A minibinder against a DUF1203 domain-containing protein

The starting design was a 66-residue minibinder that sat against a DUF1203 domain-containing protein, pairing its first strand with a target strand and laying its third helix beside the target's two chain ends. Nothing here was measured: all structures and binding effects were computational predictions.

Target sequence: MSYVIAGIDPAPFRQFYGLSEQALAAEQVVRMTADDDSGFPCRVTLEDAAPGETLLLLNHEHLPDPGPYRARHAIFVREGAETPALYIDEIPEQLATRLLSVRAFDRYAMMTNADVVEGSALEPMIGTMFGDPAVAFLHIHYARRGCFAACVDRG

Starting design: MKLSPEELEEEAKEIAKPLGKYRVRFPDGSVIGNITVESLKAIASSGSPSPKFARLKRAYLRLLRR

Modelled complex:
Amino acid sequence: MSYVIAGIDPAPFRQFYGLSEQALAAEQVVRMTADDDSGFPCRVTLEDAAPGETLLLLNHEHLPDPGPYRARHAIFVREGAETPALYIDEIPEQLATRLLSVRAFDRYAMMTNADVVEGSALEPMIGTMFGDPAVAFLHIHYARRGCFAACVDRG
Amino acid sequence: MKLSPEELEEEAKEIAKPLGKYRVRFPDGSVIGNITVESLKAIASSGSPSPKFARLKRAYLRLLRR
């Protein structure tokens, strides 16, 4: 099965890069510094921030499509991230190391399937879900906090 | 699949627009950033057929459908 996993476009977040703590608070954005190598996953680069790197915690509408599954959640973006990642037929290590909620959507953004999987088993799960031709894309969430992690597209 | 020089130029222009903003990672460990018309032409020339060029075109088509 062919698939792609893309980080999100950082353009909407650039306005926050370099702002003072007061200015960030006015925008309901929180700056945090990574204090370990596993707890601060960036959605632009699809990498975990290294200790000492700065991230922005902000609310992002990851499923804007009209309908009952329209959704937003808190995400981390590494401050200064400019280049989103595109993984071709490969699982980002950031996802491979976590417990994941995998959600399948049809072309009308209705959820048609869902499961929870260790990230080390994500690739076969993608194959299983895309085995249903009605499935247009998948959303991956980190199972513990429920935050949006990434979108998986066919092919 | 071999493209004429004119077909390659036109495809490379279209692919570079959306893919140029990404850092692309392949399962063989290779990473391709700064995708441009010139770099795509070089990738297309690296084999006959060029598996990486064909795969980038497929990824581009998927991103357009979003």
């Amino acid at each position: 099965m062919s698939y792609v996993i893309a980080g999100i476009d950082p353009a909407p977040f650039r306005q926050f890069y370099g702002l003072s703590e007061q200015a960030l608070a006015a925008e309901q954005v929180v700056r945090m510094t990574a204090d370990d190598d596993s707890g601060f996953p960036c959605r632009v680069t699809l990498e975990d921030a290294a200790p000492g790197e700065t991230l922005l915690l902000l609310n992002h509408e990851h499923l804007p499509d009209p309908g009952p599954y329209r959704a937003r959640h808190a995400i981390f973006v590494r401050e200064g991230a400019e280049t989103p990642a595109l993984y071709i037929d490969e699982i980002p290590e950031q996802l491979a190391t976590r417990l994941l909620s995998v959600r399948a959507f049809d072309r009308y953004a209705m959820m048609t399937n869902a499961d929870v999987v260790e990230g080390s088993a994500l690739e076969p799960m993608i194959g299983t879900m895309f085995g249903d031709p009605a499935v247009a894309f998948l959303h991956i969430h980190y199972a513990r906090r429920g935050c949006f992690a990434a979108c998986v597209d066919r092919g | 699949m071999k493209l004429s020089p004119e077909e390659l130029e036109e495809e490379a222009k279209e692919i570079a627009k959306p893919l140029g903003k990404y850092r692309v990672r392949f399962p063989d460990g290779s990473v391709i950033g700064n995708i441009t018309v010139e770099s795509l032409k070089a990738i297309a020339s690296s084999g006959s057929p060029s598996p990486k060029f064909a795969r980038l075109k497929r990824a581009y088509l998927r991103l357009l459908r979003r």

Binder Arg23 and Arg25 made backbone hydrogen bonds with target Pro84, Leu86 and Ile88, while binder Tyr22, Val24 and Phe26 covered those residues' nonpolar side chains. The helix presented arginines 55, 58, 62 and 66. Each variant was built on and compared with the baseline, the best design up to that point. All substitutions were in the binder.

According to the prediction, p.Lys21Leu made the binder far worse at holding the target. This loop lysine had formed a salt bridge with target Asp9, and the variant could not be placed reliably. Leucine carries no charge, so the loss of that pairing was a plausible cause.

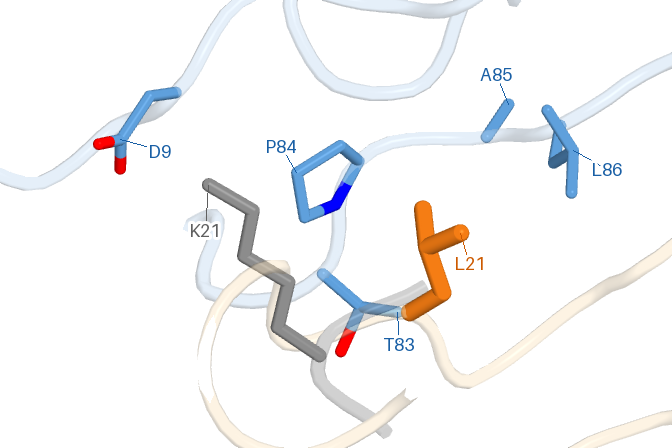
The p.Lys21Leu substitution near target Asp9 and Pro84, with the old side chain gray, the new one orange and target residues blue. Dashes in these pictures mark polar contacts in a single prediction; only those that persist from model to model count as bonds in the text.

Bearing p.Arg62Tyr, the binder was predicted to bind less strongly. The helix arginine had rested against target Arg154 and Gly155, hydrogen-bonding to the former's backbone. A rigid ring may have fitted poorly there, although no dependable pose emerged to show it.

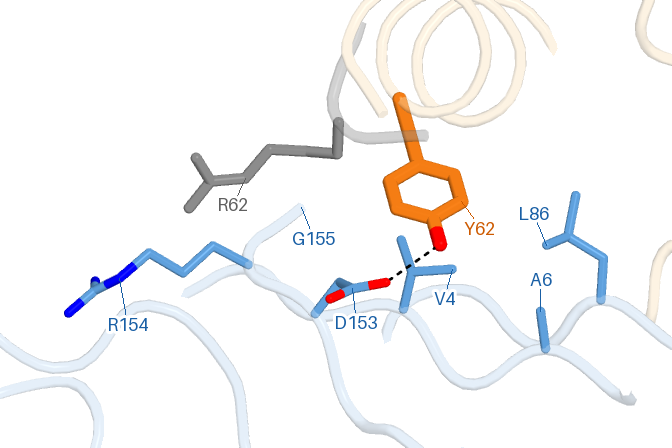
The p.Arg62Tyr substitution near target Asp153, Arg154 and Gly155.

When it came to p.Arg58Asn, computed binding stayed about where it was. The arginine had leaned on target Gly155, which the shorter asparagine only grazed. That contact apparently mattered little in this setting, and the starting design remained the baseline.

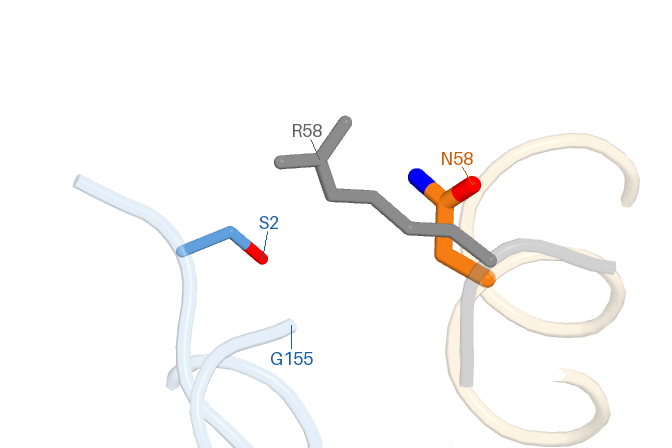
The p.Arg58Asn substitution near target Ser2 and Gly155.

The p.Tyr22Val substitution was expected to weaken binding greatly. From the loop just before the strand, tyrosine had covered target Pro84 and Leu86. Short, branched valine probably could not span that surface, and the binder's placement became uncertain.

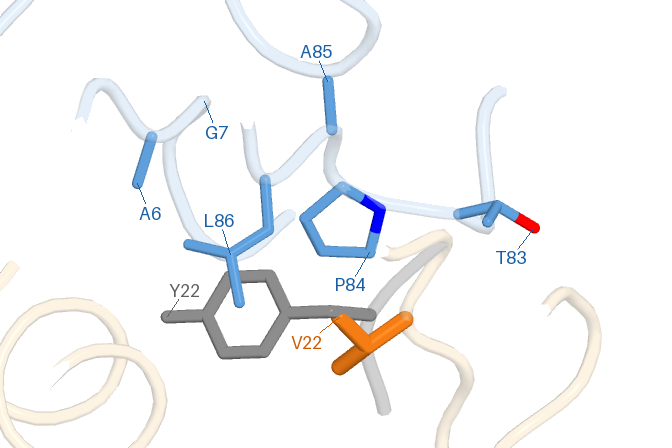
The p.Tyr22Val substitution near target Pro84 and Leu86.

With p.Arg62Ala, predicted binding went up sharply. Alanine gave up the hydrogen bond to target Arg154 and only brushed target Val4, Asp153, Arg154 and Gly155. However, binder Arg65 now bonded to the backbones of target Arg154 and Gly155, and binder Arg55 settled against target Asp89, although binder Lys21 lost its salt bridge. A small side chain may have let the helix seat more comfortably while a neighbor took over the hydrogen bonding. This variant became the baseline.

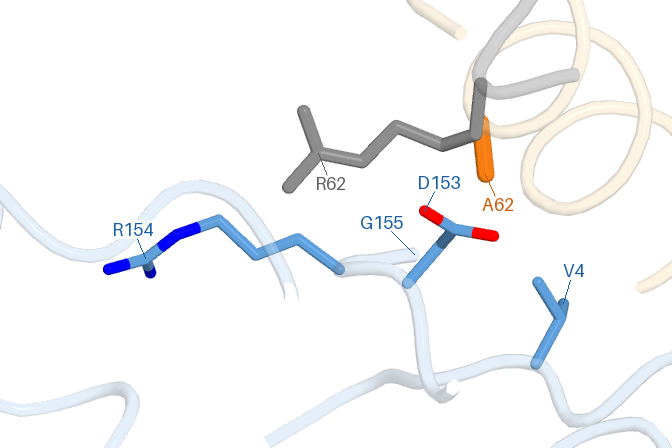
The p.Arg62Ala substitution near target Val4, Asp153, Arg154 and Gly155.

Together, p.Leu19Tyr and p.Arg58Ser made the binder much worse at holding the target, according to the prediction. Leu19, in the first helix, had lightly touched target Leu86. In the new baseline, Arg58 had a hydrogen bond to target Ser2 and a salt bridge with target Asp89. Added bulk at 19 or lost reach and charge at 58 could have been responsible, but there was no trustworthy pose to inspect.

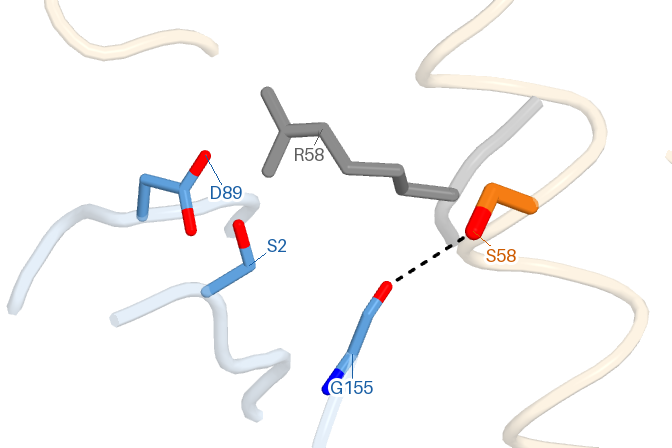
The p.Arg58Ser substitution near target Ser2, Asp89 and Gly155.

Carrying p.Arg23Ile and p.Ala62Gln, the binder was modelled as binding far less strongly. Ile23 kept the strand's backbone bonds and added contact with target Thr83, while Gln62 pressed against target Arg154 and Gly155. Meanwhile, binder Arg58 lost its polar links to target Ser2 and Asp89. Renewed bulk at 62 may have disturbed the helix, though neither substitution was tested alone.

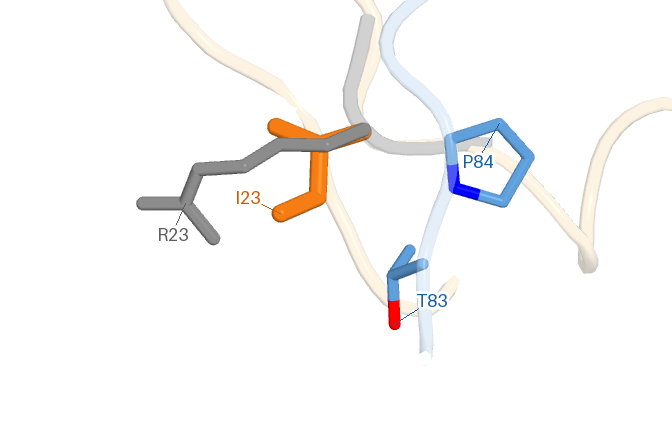
The p.Arg23Ile substitution near target Thr83 and Pro84.

As for p.Phe26His, computed binding got much worse. In the baseline, this strand phenylalanine only skimmed target Ile88 and Glu90, and histidine kept just the latter contact. The binder shifted, and its Val24 came away from target Ile88. The nonpolar ring thus seemed to help position the strand despite its light contact.

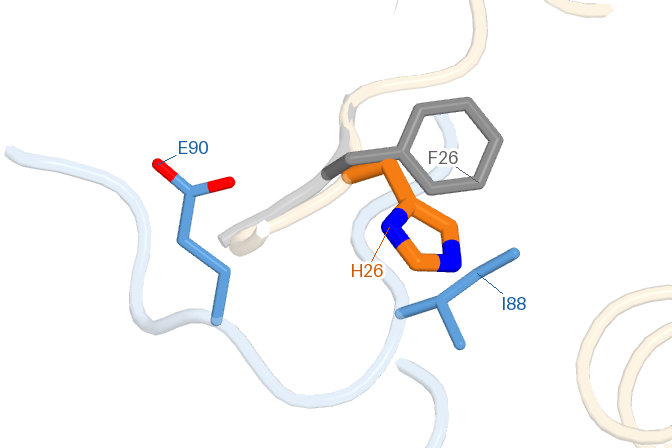
The p.Phe26His substitution near target Ile88 and Glu90.

The p.Arg23Pro substitution was expected to weaken binding severely. Arg23 had paired through its backbone with target Pro84 and Leu86. Proline lacks the amide hydrogen needed for full pairing and constrains the backbone, which probably explained why no convincing pose was found.

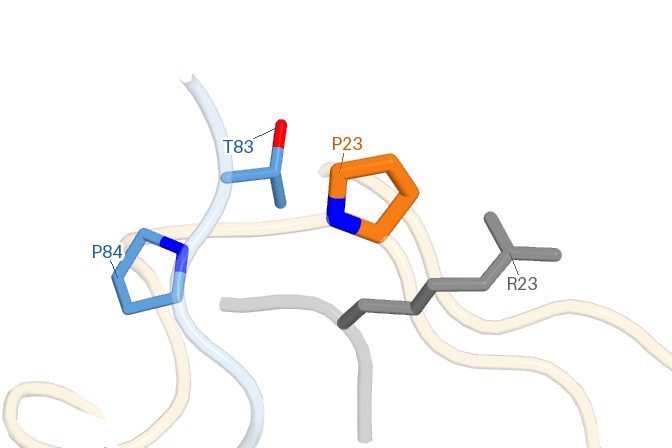
The p.Arg23Pro variant laid onto the baseline's pose, near target Thr83 and Pro84.

With p.Arg55Asn, predicted binding essentially stayed put. Asparagine still touched target Ile88 but lost the salt bridge with target Asp89. Elsewhere, binder Lys21 regained its bridge with target Asp9 and binder Pro27 met target Ile88, perhaps in compensation. The substitution was not kept.

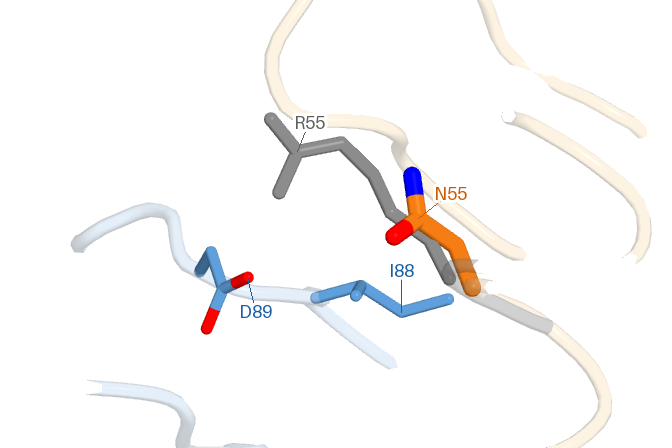
The p.Arg55Asn substitution near target Ile88 and Asp89.

According to the prediction, p.Pro27Tyr with p.Ala59Val left the binder worse at holding the target. Tyr27, just past the strand, added a backbone hydrogen bond with target Ile88, and Val59 in the helix reached target Val4 as well as Ile88. Yet salt bridges disappeared between binder Arg25 and target Glu47, and between binder Arg58 and target Asp89. Those losses may have outweighed the gains, with neither substitution singled out.

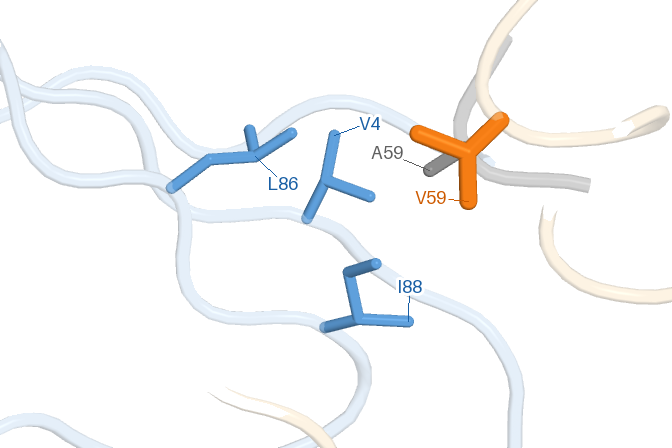
The p.Ala59Val substitution near target Val4, Leu86 and Ile88.

Bearing p.Tyr22Leu, the binder was predicted to bind much less strongly. As with valine, no reliable pose emerged. Leucine is larger than valine and also nonpolar, so covering target Pro84 and Leu86 appeared to require something more specific, perhaps tyrosine's flat ring.

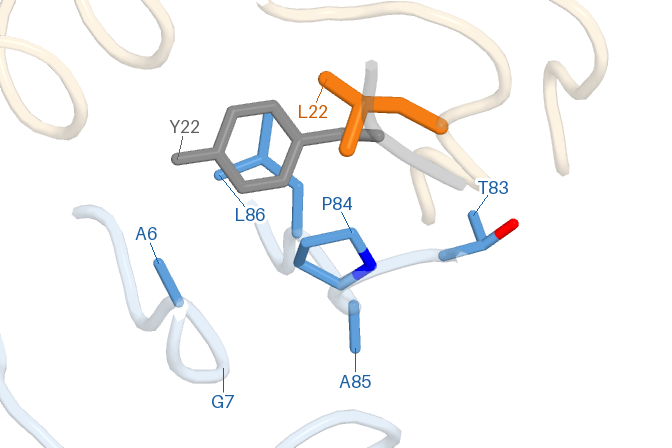
The p.Tyr22Leu substitution near target Pro84 and Leu86.

When it came to p.Phe26Tyr, modelled binding remained roughly the same. Tyrosine lay more fully against target Ile88, while the helix gained some polar contacts and lost others. Set beside histidine, this suggested that a six-membered aromatic ring suited the position. The baseline kept phenylalanine.

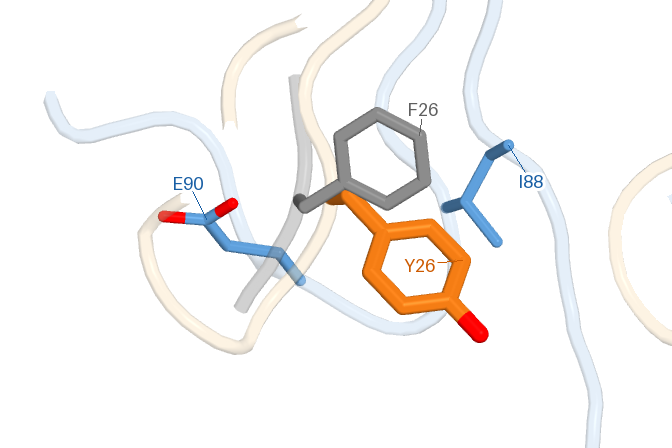
The p.Phe26Tyr substitution near target Ile88 and Glu90.

The pair p.Pro18His and p.Gly33Glu was expected to improve binding. Neither position 18, in the first helix, nor position 33, in a loop, touched the target steadily before or after, so direct contacts did not explain the result. Binder Lys21 did recover its salt bridge with target Asp9 and also met target Pro84. Replacing proline or glycine changes backbone preferences, which may have acted indirectly. Both substitutions entered the baseline, their separate contributions unknown.

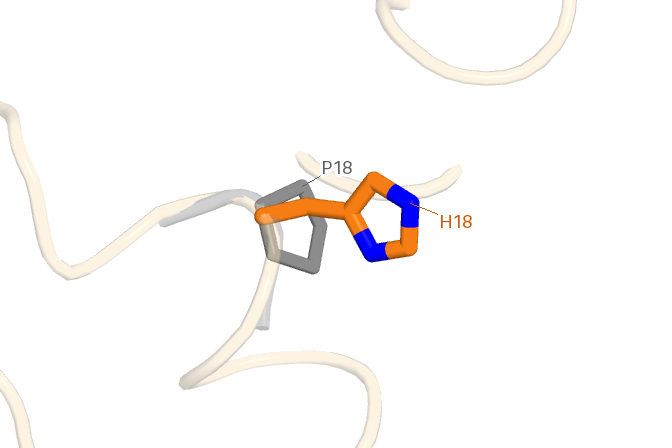
The p.Pro18His substitution, with no target residue close enough to be drawn.

With p.Tyr22Trp and p.Arg66Tyr, computed binding went down steeply. Tryptophan retained tyrosine's contacts with target Ala6, Pro84 and Leu86 and added Ala85, but binder Lys21 left target Pro84. At the binder's end, Tyr66 lay against target Phe137, giving up arginine's salt bridge with target Asp153. Crowding in the loop, the lost charge pair or both could have been the cause.

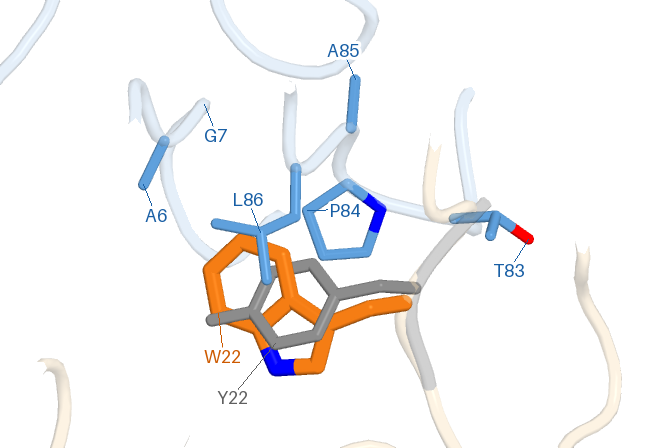
The p.Tyr22Trp substitution near target Ala6, Pro84, Ala85 and Leu86.

In the prediction, p.Arg58Gln with p.Ala59Phe made the binder far worse at holding the target. Glutamine hydrogen-bonded to target Ser2 and Gly155 but could not keep the salt bridge with target Asp89. Phenylalanine met target Val4 and Leu86 instead of Ile88, and binder Leu63 lost contact with target Leu86. The ring may have displaced a useful neighbor, though its effect could not be separated from the charge loss.

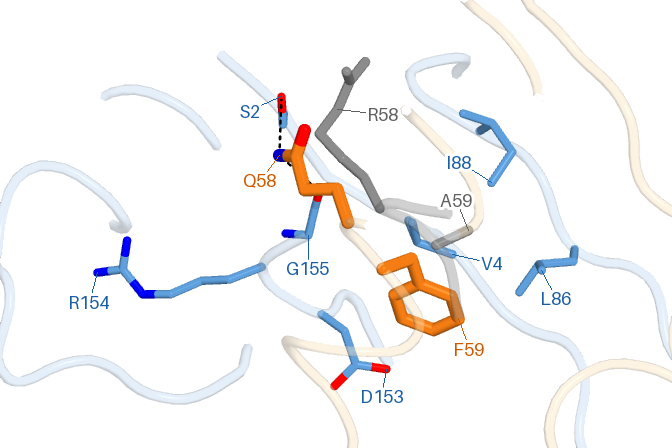
The p.Arg58Gln and p.Ala59Phe substitutions near target Ser2, Val4, Leu86, Ile88 and Gly155.

Carrying p.Arg23Tyr and p.Leu63Tyr, the binder was predicted to bind far less strongly. Tyr23 preserved the backbone pairing, but target Glu47 lost its salt bridges with both binder Arg23 and Arg25. In the helix, Leu63 had rested on target Leu86, whereas Tyr63 found no steady partner. Both charge pairing and nonpolar packing therefore seemed to suffer.

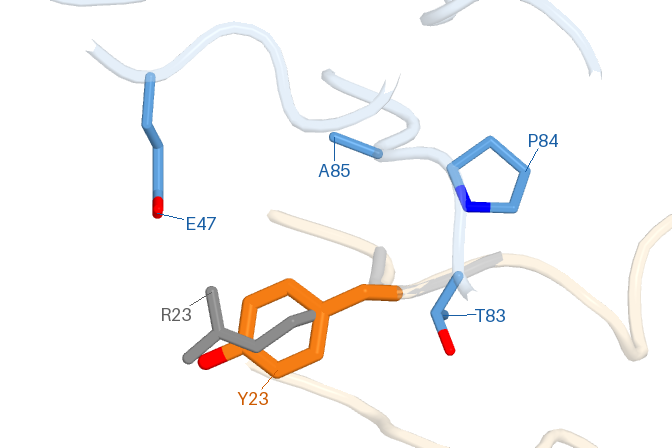
The p.Arg23Tyr substitution near target Glu47, Thr83 and Pro84.

As for p.Ala62Tyr with p.Arg66Lys, modelled binding got much worse. Lysine maintained the salt bridge with target Asp153, and tyrosine hydrogen-bonded to that aspartate while touching target Arg154. However, binder Arg65 lost its bond to the backbone of target Arg154, and binder Lys21 left target Pro84. This fitted the earlier signs that bulk at 62 was unwelcome, although lysine may have contributed.

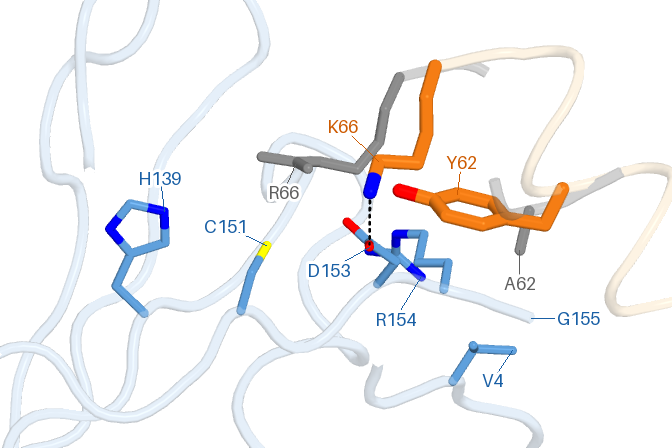
The p.Ala62Tyr and p.Arg66Lys substitutions near target Asp153 and Arg154.

On its own, p.Leu63Tyr was expected to weaken binding. Leucine's contact with target Leu86 again vanished without replacement, suggesting that the larger, more polar ring fitted this patch poorly. The decline was smaller than when p.Arg23Tyr accompanied it, implying that the strand substitution had carried its own cost.

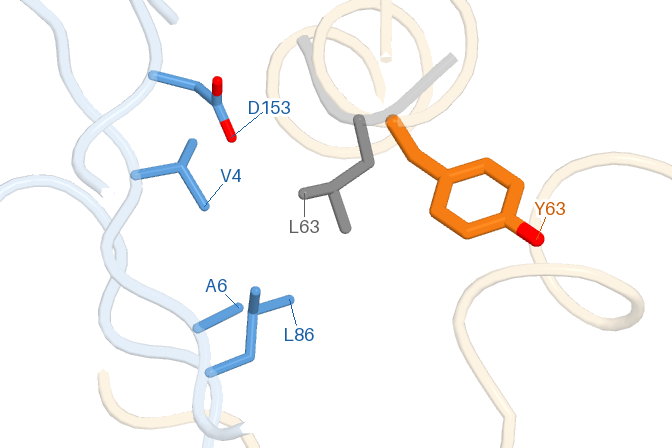
The p.Leu63Tyr substitution near target Val4, Ala6 and Leu86.

The best design overall carried p.Pro18His, p.Gly33Glu and p.Arg62Ala. Its predicted binding was far better than the starting design's, and its interface was modelled with confidence.

Final design: MKLSPEELEEEAKEIAKHLGKYRVRFPDGSVIENITVESLKAIASSGSPSPKFARLKRAYLALLRR

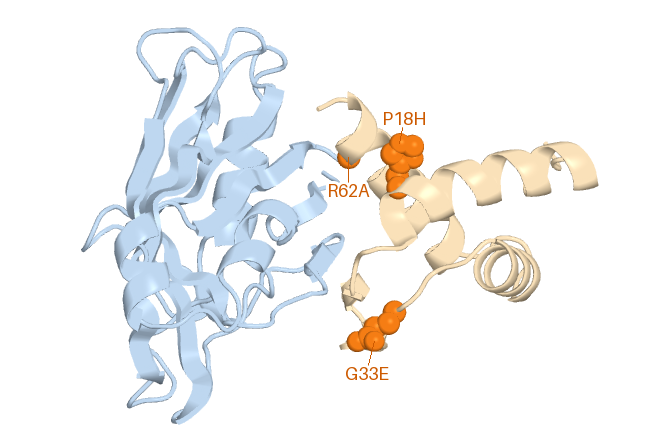
The final complex, with the target pale blue, the binder pale orange and side chains that differ from the start as orange spheres.

The predictions favored a binder that paired its backbone at positions 23 and 25 with target Pro84, Leu86 and Ile88 and covered that nonpolar stretch closely. This meant tyrosine at 22, phenylalanine or tyrosine at 26 and leucine at 63, supported by Leu19, Val24 and Ala59. Around that center, they favored positive side chains facing acidic ones: binder Lys21 at target Asp9, binder Arg23 and Arg25 at target Glu47, and probably binder Arg66 at target Asp153. Positions 55 and 58 each tolerated asparagine in the baseline where it was tried.

They also favored small alanine at 62, apparently leaving binder Arg65 room to reach the target's backbone, and the His18 and Glu33 pair outside the interface. They disfavored proline in the pairing strand, leucine at 21, valine or leucine at 22, histidine at 26 and tyrosine at 62 or 63. Larger residues at 59 also fared poorly, though only in paired substitutions. Extra contacts from a bigger side chain often came with the loss of a neighbor's, and the predictions generally preferred the smaller residue at those helix positions.